Nanobody design against ketohydroxyglutarate aldolase from Actinophytocola sp.

Target sequence: MVGQDWSRLPDQSRRSGVEHVLVSVADEALAEMSAVVDALRRAGLAVTEVLPSVGVVTGTVDSDTMPSLSAVPGVLAVEPDRGIQLPPPDSPVQ

Starting nanobody, numbered sequentially along the chain: QVQLVESGGGLVQAGGSLRLSCAASGRTDSIESMGWFRQAPGKERDIVAAIDWIGGHEYYADSVKGRFTISRDNAKNTVYLQMNSLKPEDTAVYYCNAAIYDPSTGRYTASWGQGTQVTVSS

Computed backbone of the complex, before any changes:
């Protein structure tokens, strides 16, 4: 399923404690992206993809641990990787 | 809008115990989890333990499992870190944090305390 069929997610939301997350890396930490990724792994993130040009790391984590990823040095913010309302990360916002 | 106040740090001999406290005040209804990070000289600030606010699920870094226990007192908006069997390697500034949910963006961001020094001597 190529990522756009969110109608299936509610039926399968019975995942016990696993959350797909999008981690935004602060601009000042982009030069140290590998260190940020390593710290995210030590905080429990199973990394799926690193997108250094847009400062994004995606992966999975226990849902109860997801908020604490926001405290990793270099992290700007953490959000569920559901994707339904997001413009492309580097697009101008209207 | 969340203020965090740590206490309980100090000097302790190896093998000893120490309990850290972190009291949250302000907009505490937006807290989703609280936790402890530590920073030793010359190292990155790194996770020690975290506890989610509602379910009480605990997370521990491998280096502290079995020695440290995180807990929460809901009535006091306070999180504790009980540190047992302390080693010189545990010497660091310990920072309390809270993961804050922003409903306008759907994002979690961190709020931090000032840090408390823990020094473990041999």
């Amino acid at each position: 399923m190529v990522g756009q069929d969110w109608s299936r997610l509610p039926d399968q939301s019975r995942r016990s404690g696993v959350e797909h997350v999008l981690v935004s890396v602060a601009d000042e930490a982009l030069a140290e992206m590998s260190a940020v990724v390593d710290a995210l792994r030590r905080a429990g993130l199973a990394v799926t993809e690193v997108l250094p040009s847009v400062g994004v790391v995606t992966g999975t984590v226990d849902s109860d641990t997801m908020p604490s990823l926001s405290a990793v040095p270099g992290v700007l913010a953490v959000e569920p990787d559901r994707g339904i309302q997001l413009p492309p990360p580097d697009s101008p916002v209207q | 809008q969340v203020q965090l106040v740590e206490s309980g740090g100090g000097l302790v001999q190896a093998g000893g115990s120490l309990r850290l406290s972190c009291a949250a005040s302000g907009r505490t209804d937006s807290i989703e989890s609280m936790g402890w990070f530590r920073q030793a000289p010359g190292k990155e600030r790194d996770i020690v333990a975290a506890i989610d606010w509602i379910g009480g699920h605990e997370y521990y870094a491998d280096s502290v499992k079995g020695r440290f226990t995180i807990s929460r007192d809901n009535a006091k908006n306070t999180v504790y870190l009980q540190m047992n069997s302390l080693k010189p390697e545990d010497t660091a500034v310990y920072y309390c944090n809270a993961a804050i949910y922003d409903p306008s963006t759907g994002r979690y961001t961190a709020s931090w305390g000032q840090g408390t020094q823990v020094t473990v001597s041999s």

Every structure and every change in binding here is computed, not measured.

Step 1 changes the nanobody's glutamate 32 to tyrosine, glycine 55 to leucine, threonine 109 to serine and alanine 110 to threonine. Predicted binding is reduced relative to the starting design, which remains the reference. Originally, Glu32 lies against target Pro67, Thr109 against target Ala77 and Ala110 against target Ala71. The variant cannot be placed reliably, so the cause is unclear.

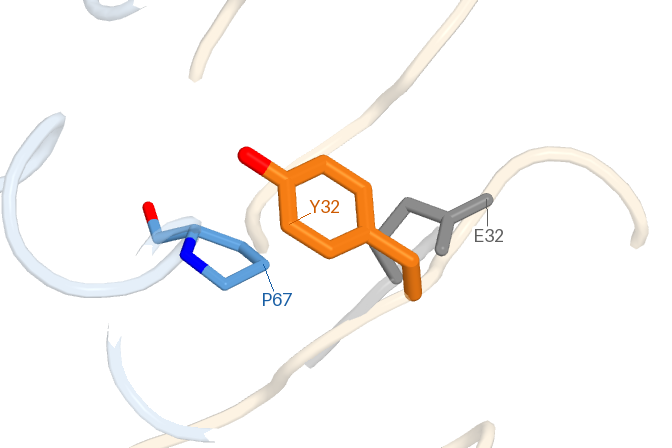
Glutamate 32 (gray) to tyrosine (orange) near target Pro67 (blue), with the variant overlaid on the earlier pose. These views use one predicted model apiece and draw its polar contacts as dashes; some don't hold up in repeat predictions, and the text doesn't count them.

Step 2 changes serine 33 to tyrosine, aspartate 52 to glutamine, asparagine 97 to isoleucine and alanine 99 to threonine. The set is predicted to be roughly neutral and is not kept. Binder Asp52 sits close to target Asp64, so glutamine could relieve repulsion between like charges. No net gain appears, however, and the new pose is too uncertain to show why.

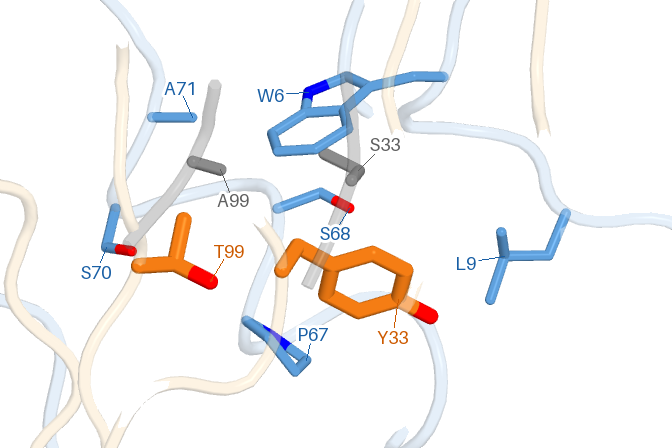
Alanine 99 to threonine and serine 33 to tyrosine, with target Pro67, Ser68, Ser70 and Ala71.

Step 3 changes alanine 99 to isoleucine in the CDR3 loop. Predicted binding is greatly improved, and this becomes the reference. Both side chains meet Pro67 in a target helix, but the larger isoleucine probably covers the nonpolar proline ring better. The nanobody also shifts, and the gain comes despite its Glu32, Phe37 and Asp46 no longer packing against target Pro67, Val72 and Arg42, respectively.

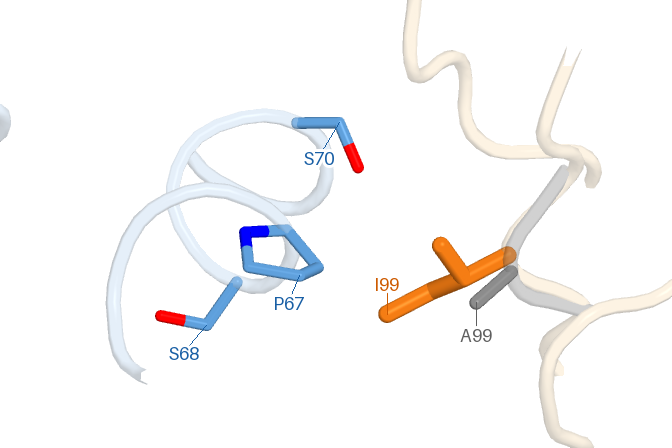
Alanine 99 to isoleucine near target Pro67, Ser68 and Ser70, with the old binder overlaid on the new pose.

Step 4 changes asparagine 97 to leucine, isoleucine 99 to arginine, serine 104 to aspartate and threonine 105 to tryptophan. The modelled interaction gets much weaker, and the reference stands. Arginine brings a charge to the nonpolar contact with target Pro67, while tryptophan might disturb the backbone hydrogen bond from binder Thr105 to target Arg82. Without a dependable pose, both remain conjecture.

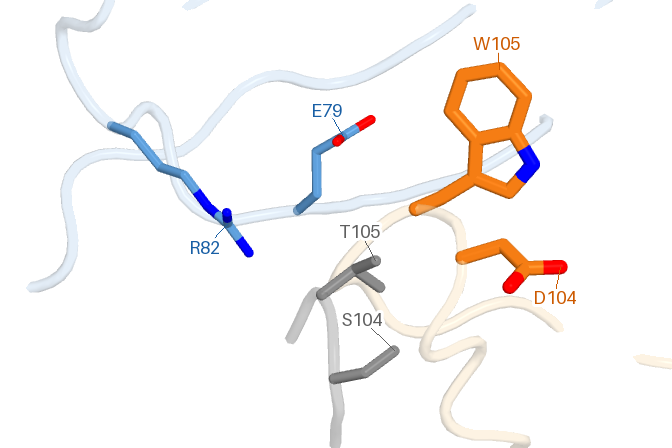
Threonine 105 to tryptophan and serine 104 to aspartate, overlaid on the earlier pose with target Glu79 and Arg82.

Step 5 changes asparagine 97 to tryptophan, serine 104 to glutamine, threonine 109 to asparagine and alanine 110 to tyrosine. The combination is predicted to be strongly deleterious and is dropped. Binder Asn97 only grazes target Ala71, and Ala110 grazes target Ser70 and Ala71. Large aromatic rings may not fit there, though the variant's placement is uncertain and no replacement is isolated.

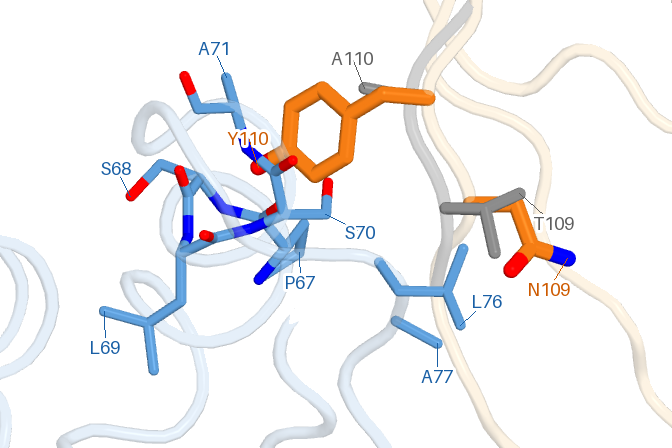
Alanine 110 to tyrosine and threonine 109 to asparagine, overlaid on the earlier pose with target Ser70, Ala71, Leu76 and Ala77.

Step 6 changes glutamate 58 to threonine and threonine 109 to asparagine. Predicted binding is sharply reduced, so neither is retained. Binder Glu58 has no stable target contact, whereas Thr109 rests on Ala77 in a target strand. That makes position 109 the likelier cause, but there is no trustworthy pose to confirm it.

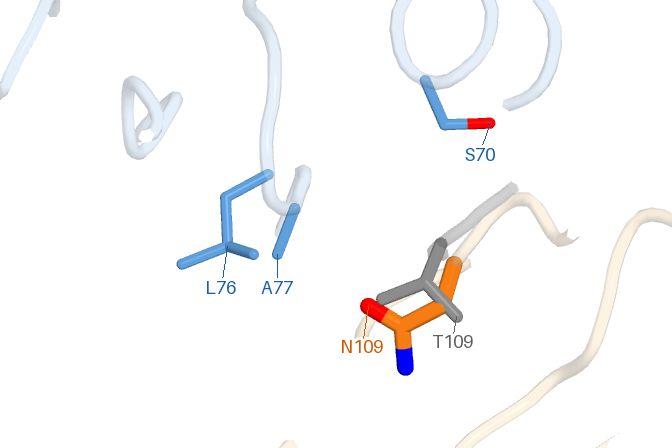
Threonine 109 to asparagine, overlaid on the earlier pose with target Ser70, Leu76 and Ala77.

Step 7 changes glutamate 32 to tryptophan, isoleucine 54 to serine, glutamate 58 to threonine and tyrosine 101 to arginine. The modelled interaction gets stronger, and all four enter the reference. Glu32 in CDR1 had lost its contact with target Pro67, and Trp32 restores one. Aromatic faces pair well with proline rings, and the other three positions make no lasting contact before or after. Tryptophan is thus a plausible contributor, although it is not tested alone.

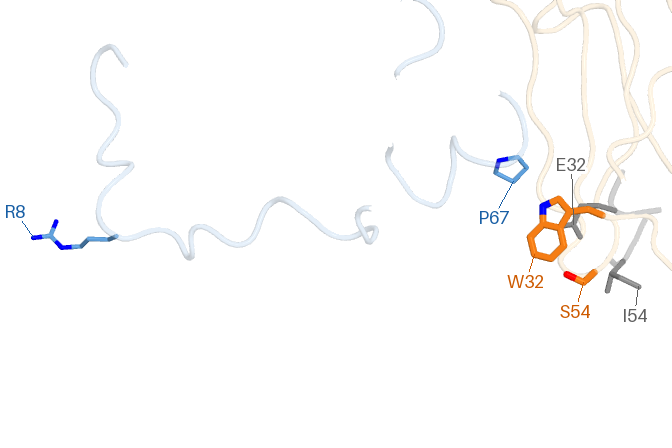
Glutamate 32 to tryptophan and isoleucine 54 to serine, with target Arg8 and Pro67.

Step 8 changes arginine 107 to lysine and tyrosine 108 to asparagine. Predicted binding is greatly reduced, and the pair is discarded. In the reference, Arg107 lies along target Ala77 and Glu79, while Tyr108 covers target Met66 and Pro67 and shares a backbone hydrogen bond with target Val78. The small, polar asparagine probably cannot replace the ring's packing, but lysine may also contribute, and the pose is unresolved.

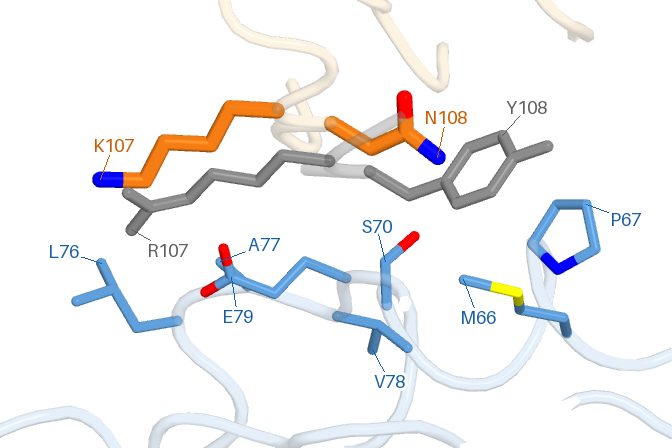
Tyrosine 108 to asparagine and arginine 107 to lysine, overlaid on the earlier pose with target Met66, Pro67, Ala77, Val78 and Glu79.

Step 9 changes tyrosine 108 to aspartate and threonine 109 to asparagine. The modelled interaction becomes far weaker, leaving the reference in place. No reliable pose emerges. Aspartate would put a charge beside the target's nonpolar Met66 and Pro67, where shedding water is likely to be costly, and asparagine may fit target Ala77 less well.

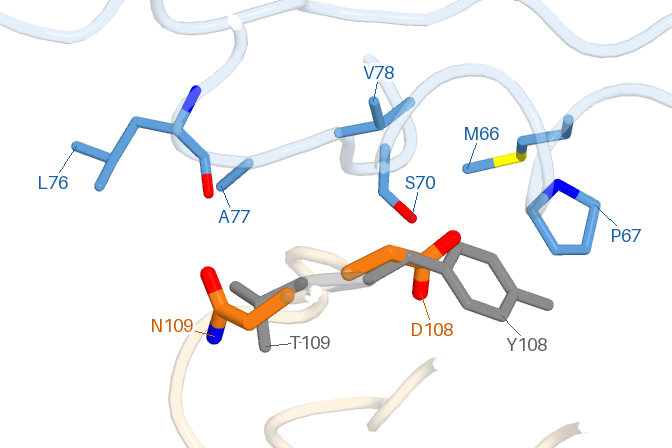
Tyrosine 108 to aspartate and threonine 109 to asparagine, overlaid on the earlier pose with target Met66, Pro67, Ala77 and Val78.

Step 10 changes only threonine 109 to asparagine. This replacement is predicted to be deleterious and is not adopted. Asn109 still reaches target Ala77, but the nanobody moves. Threonine has a methyl group and favors an extended backbone, either of which may suit this target strand better. The replacement could therefore explain part of the losses in steps 5, 6 and 9.

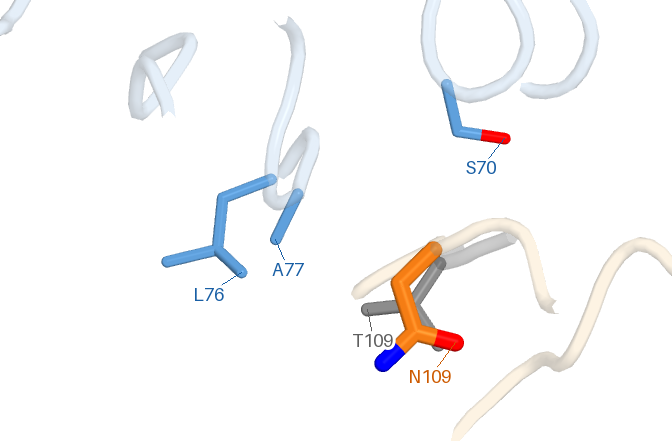
Threonine 109 to asparagine near target Ser70, Leu76 and Ala77, with the old binder overlaid on the new pose.

Step 11 changes glycine 106 to glutamate. Predicted binding is essentially unchanged, and the reference keeps glycine. Gly106 brushes target Met66, Val78, Glu79 and Pro80. Glutamate settles against Pro80, and in the shifted pose binder Arg107 gains a salt bridge with target Glu79. The new contacts bring no net benefit, perhaps because desolvation or loop strain offsets them.

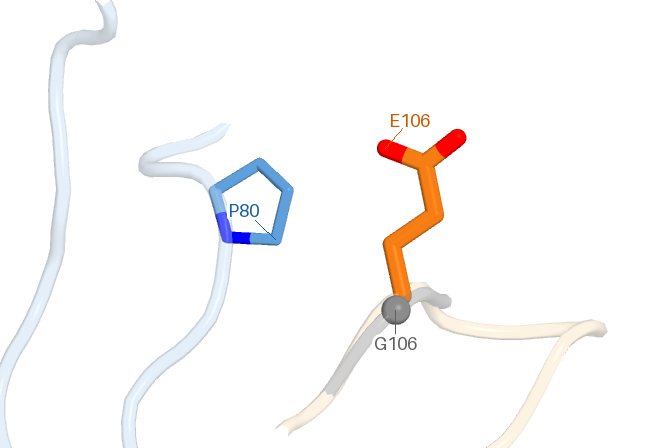
Glycine 106 to glutamate beside target Pro80.

Step 12 changes asparagine 97 to tyrosine, isoleucine 99 to lysine, glycine 106 to arginine and tyrosine 108 to asparagine. Together they are predicted to be highly deleterious, and none is kept. Binder Ile99 and Tyr108 both contact target Pro67, so charged or polar substitutes plausibly break up that cluster. The variant has no well-defined pose, and the individual effects cannot be separated.

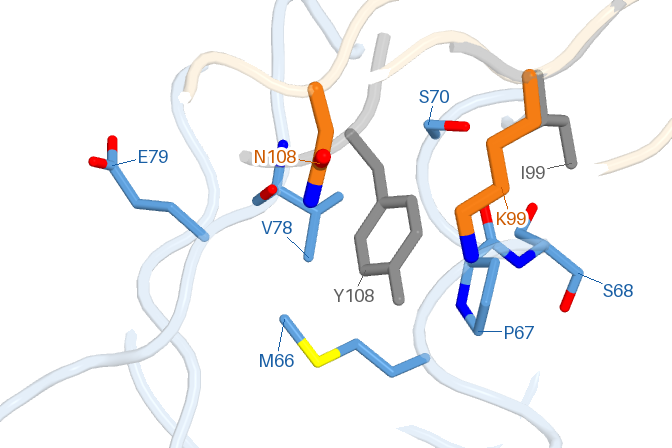
Tyrosine 108 to asparagine and isoleucine 99 to lysine, overlaid on the earlier pose with target Met66, Pro67 and Val78.

Step 13 changes isoleucine 99 to tryptophan, glycine 106 to asparagine, arginine 107 to tyrosine and tyrosine 108 to phenylalanine. Predicted binding is much reduced, and the reference holds. Positions 99 and 108 stay hydrophobic, yet the binder cannot be positioned with confidence. Tryptophan may crowd target Pro67, and losing Arg107 removes a positive charge beside target Glu79. Phenylalanine's own effect is unknown.

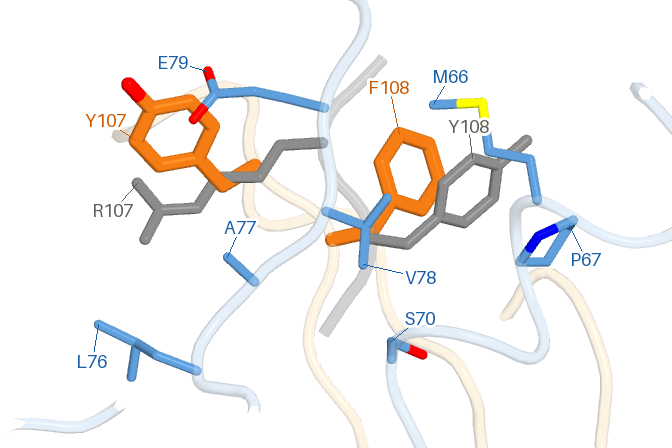
Tyrosine 108 to phenylalanine and arginine 107 to tyrosine, overlaid on the earlier pose with target Met66, Pro67, Ala77 and Glu79.

Step 14 changes tyrosine 108 to histidine. The modelled interaction gets weaker, so tyrosine stays. Although the pose moves, histidine preserves the packing with target Met66 and Pro67 and the backbone bond to target Val78. With the same partners present, the likely difference is that a smaller, more polar ring covers this nonpolar patch less effectively.

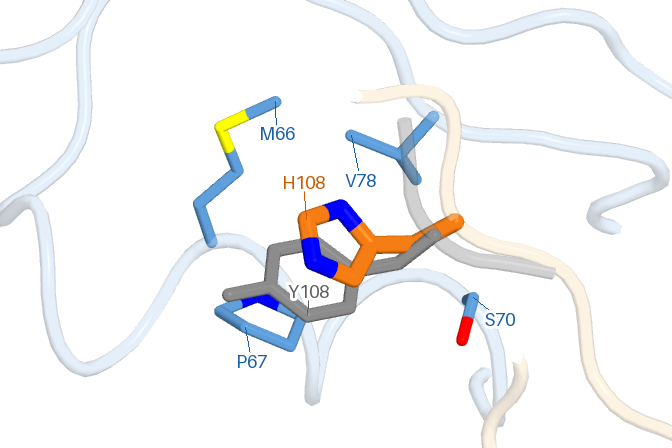
Tyrosine 108 to histidine near target Met66, Pro67, Ser70 and Val78, with the old binder overlaid on the new pose.

Step 15 changes isoleucine 99 to valine and tyrosine 108 to histidine. Predicted binding is greatly reduced, and the variant is set aside. The loss exceeds that from histidine alone, suggesting that trimming one carbon beside target Pro67 matters, at least alongside His108. The pose is too uncertain to verify this.

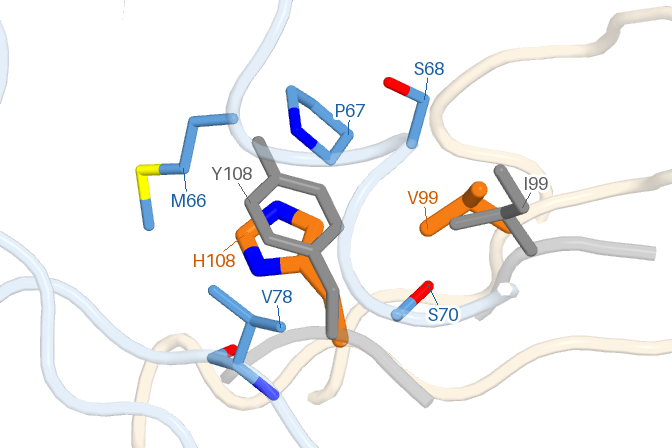
Tyrosine 108 to histidine and isoleucine 99 to valine, with target Met66, Pro67 and Val78.

Step 16 changes tyrosine 59 to threonine and serine 104 to arginine. The pair is predicted to be beneficial and joins the reference. Binder Tyr59 touched the target in the starting design, but by this stage neither position holds a consistent contact, before or after replacement. The pose shifts, and the contacts do not explain the gain.

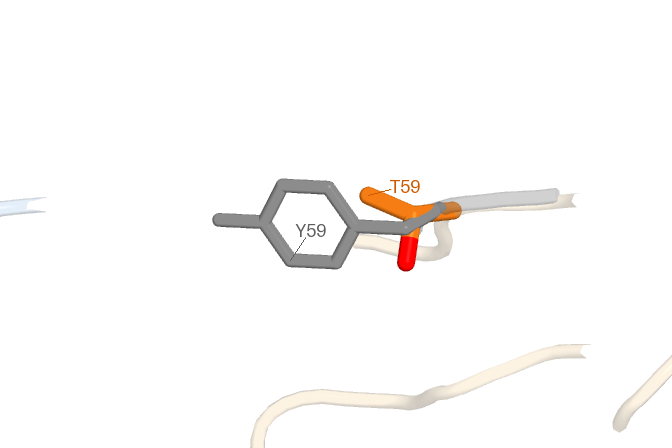
Tyrosine 59 to threonine, with no target residue close enough to be drawn.

Step 17 changes threonine 105 to isoleucine and alanine 110 to glycine. Predicted binding is reduced, and neither is carried forward. Thr105 skims target Pro80, and isoleucine adds only faint contact with target Glu79 and Arg82. Position 110 stays near target Ser70 but trades a light touch on Ala71 for one on Leu76. The pose moves, bringing binder Arg45 against target Pro73. Glycine may loosen the loop, but either replacement could be responsible.

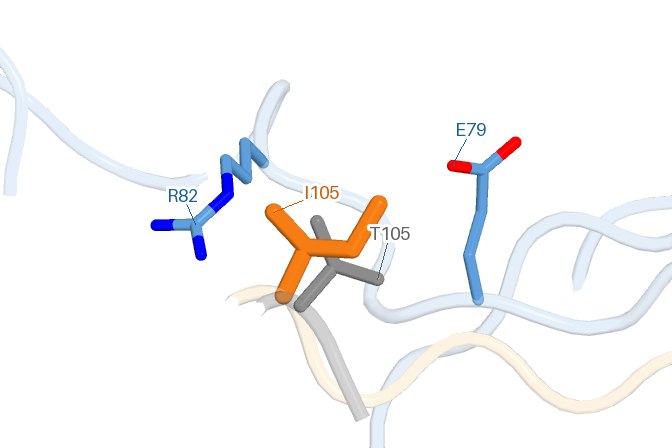
Threonine 105 to isoleucine near target Glu79 and Arg82, with the old binder overlaid on the new pose.

The best design overall is the reference from step 16: QVQLVESGGGLVQAGGSLRLSCAASGRTDSIWSMGWFRQAPGKERDIVAAIDWSGGHTTYADSVKGRFTISRDNAKNTVYLQMNSLKPEDTAVYYCNAIIRDPRTGRYTASWGQGTQVTVSS

It carries Trp32, Ser54, Thr58, Thr59, Ile99, Arg101 and Arg104. Its predicted binding is greatly improved over the start, and its interface is modelled with moderate confidence.

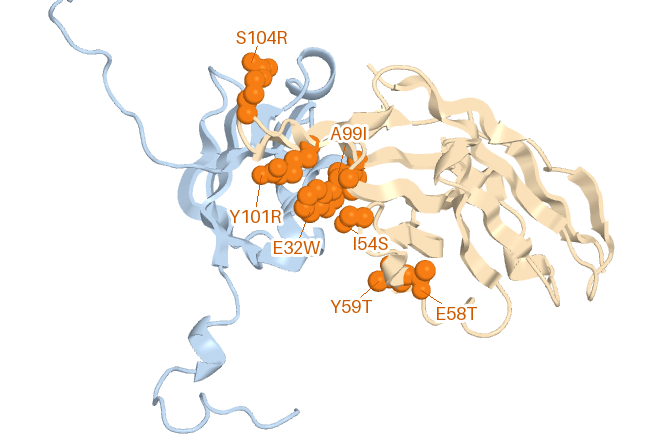
The final complex, with the target pale blue, the binder pale orange and side chains that differ from the start as orange spheres.

The predictions favor a binder that surrounds target Pro67 with nonpolar surface. Isoleucine at binder position 99 has the clearest support. Tyrosine at 108 also covers target Met66 while its backbone bonds to target Val78, and tryptophan at 32 appears helpful, though only tested in combination. Along the target strand, the favored design keeps threonine at 109 against Ala77 and arginine at 107 across Ala77 and Glu79. The nanobody framework completes the interface, with Phe37 and Trp112 on target Ala71 and a salt bridge from Glu44 to target Arg42.

The predictions disfavor histidine at 108 and asparagine at 109. Combined replacements also argue, less directly, against small polar or acidic residues at 108, charged or very bulky ones at 99, and replacing Arg107 or Ala110. An extra contact or salt bridge does not by itself ensure better predicted binding.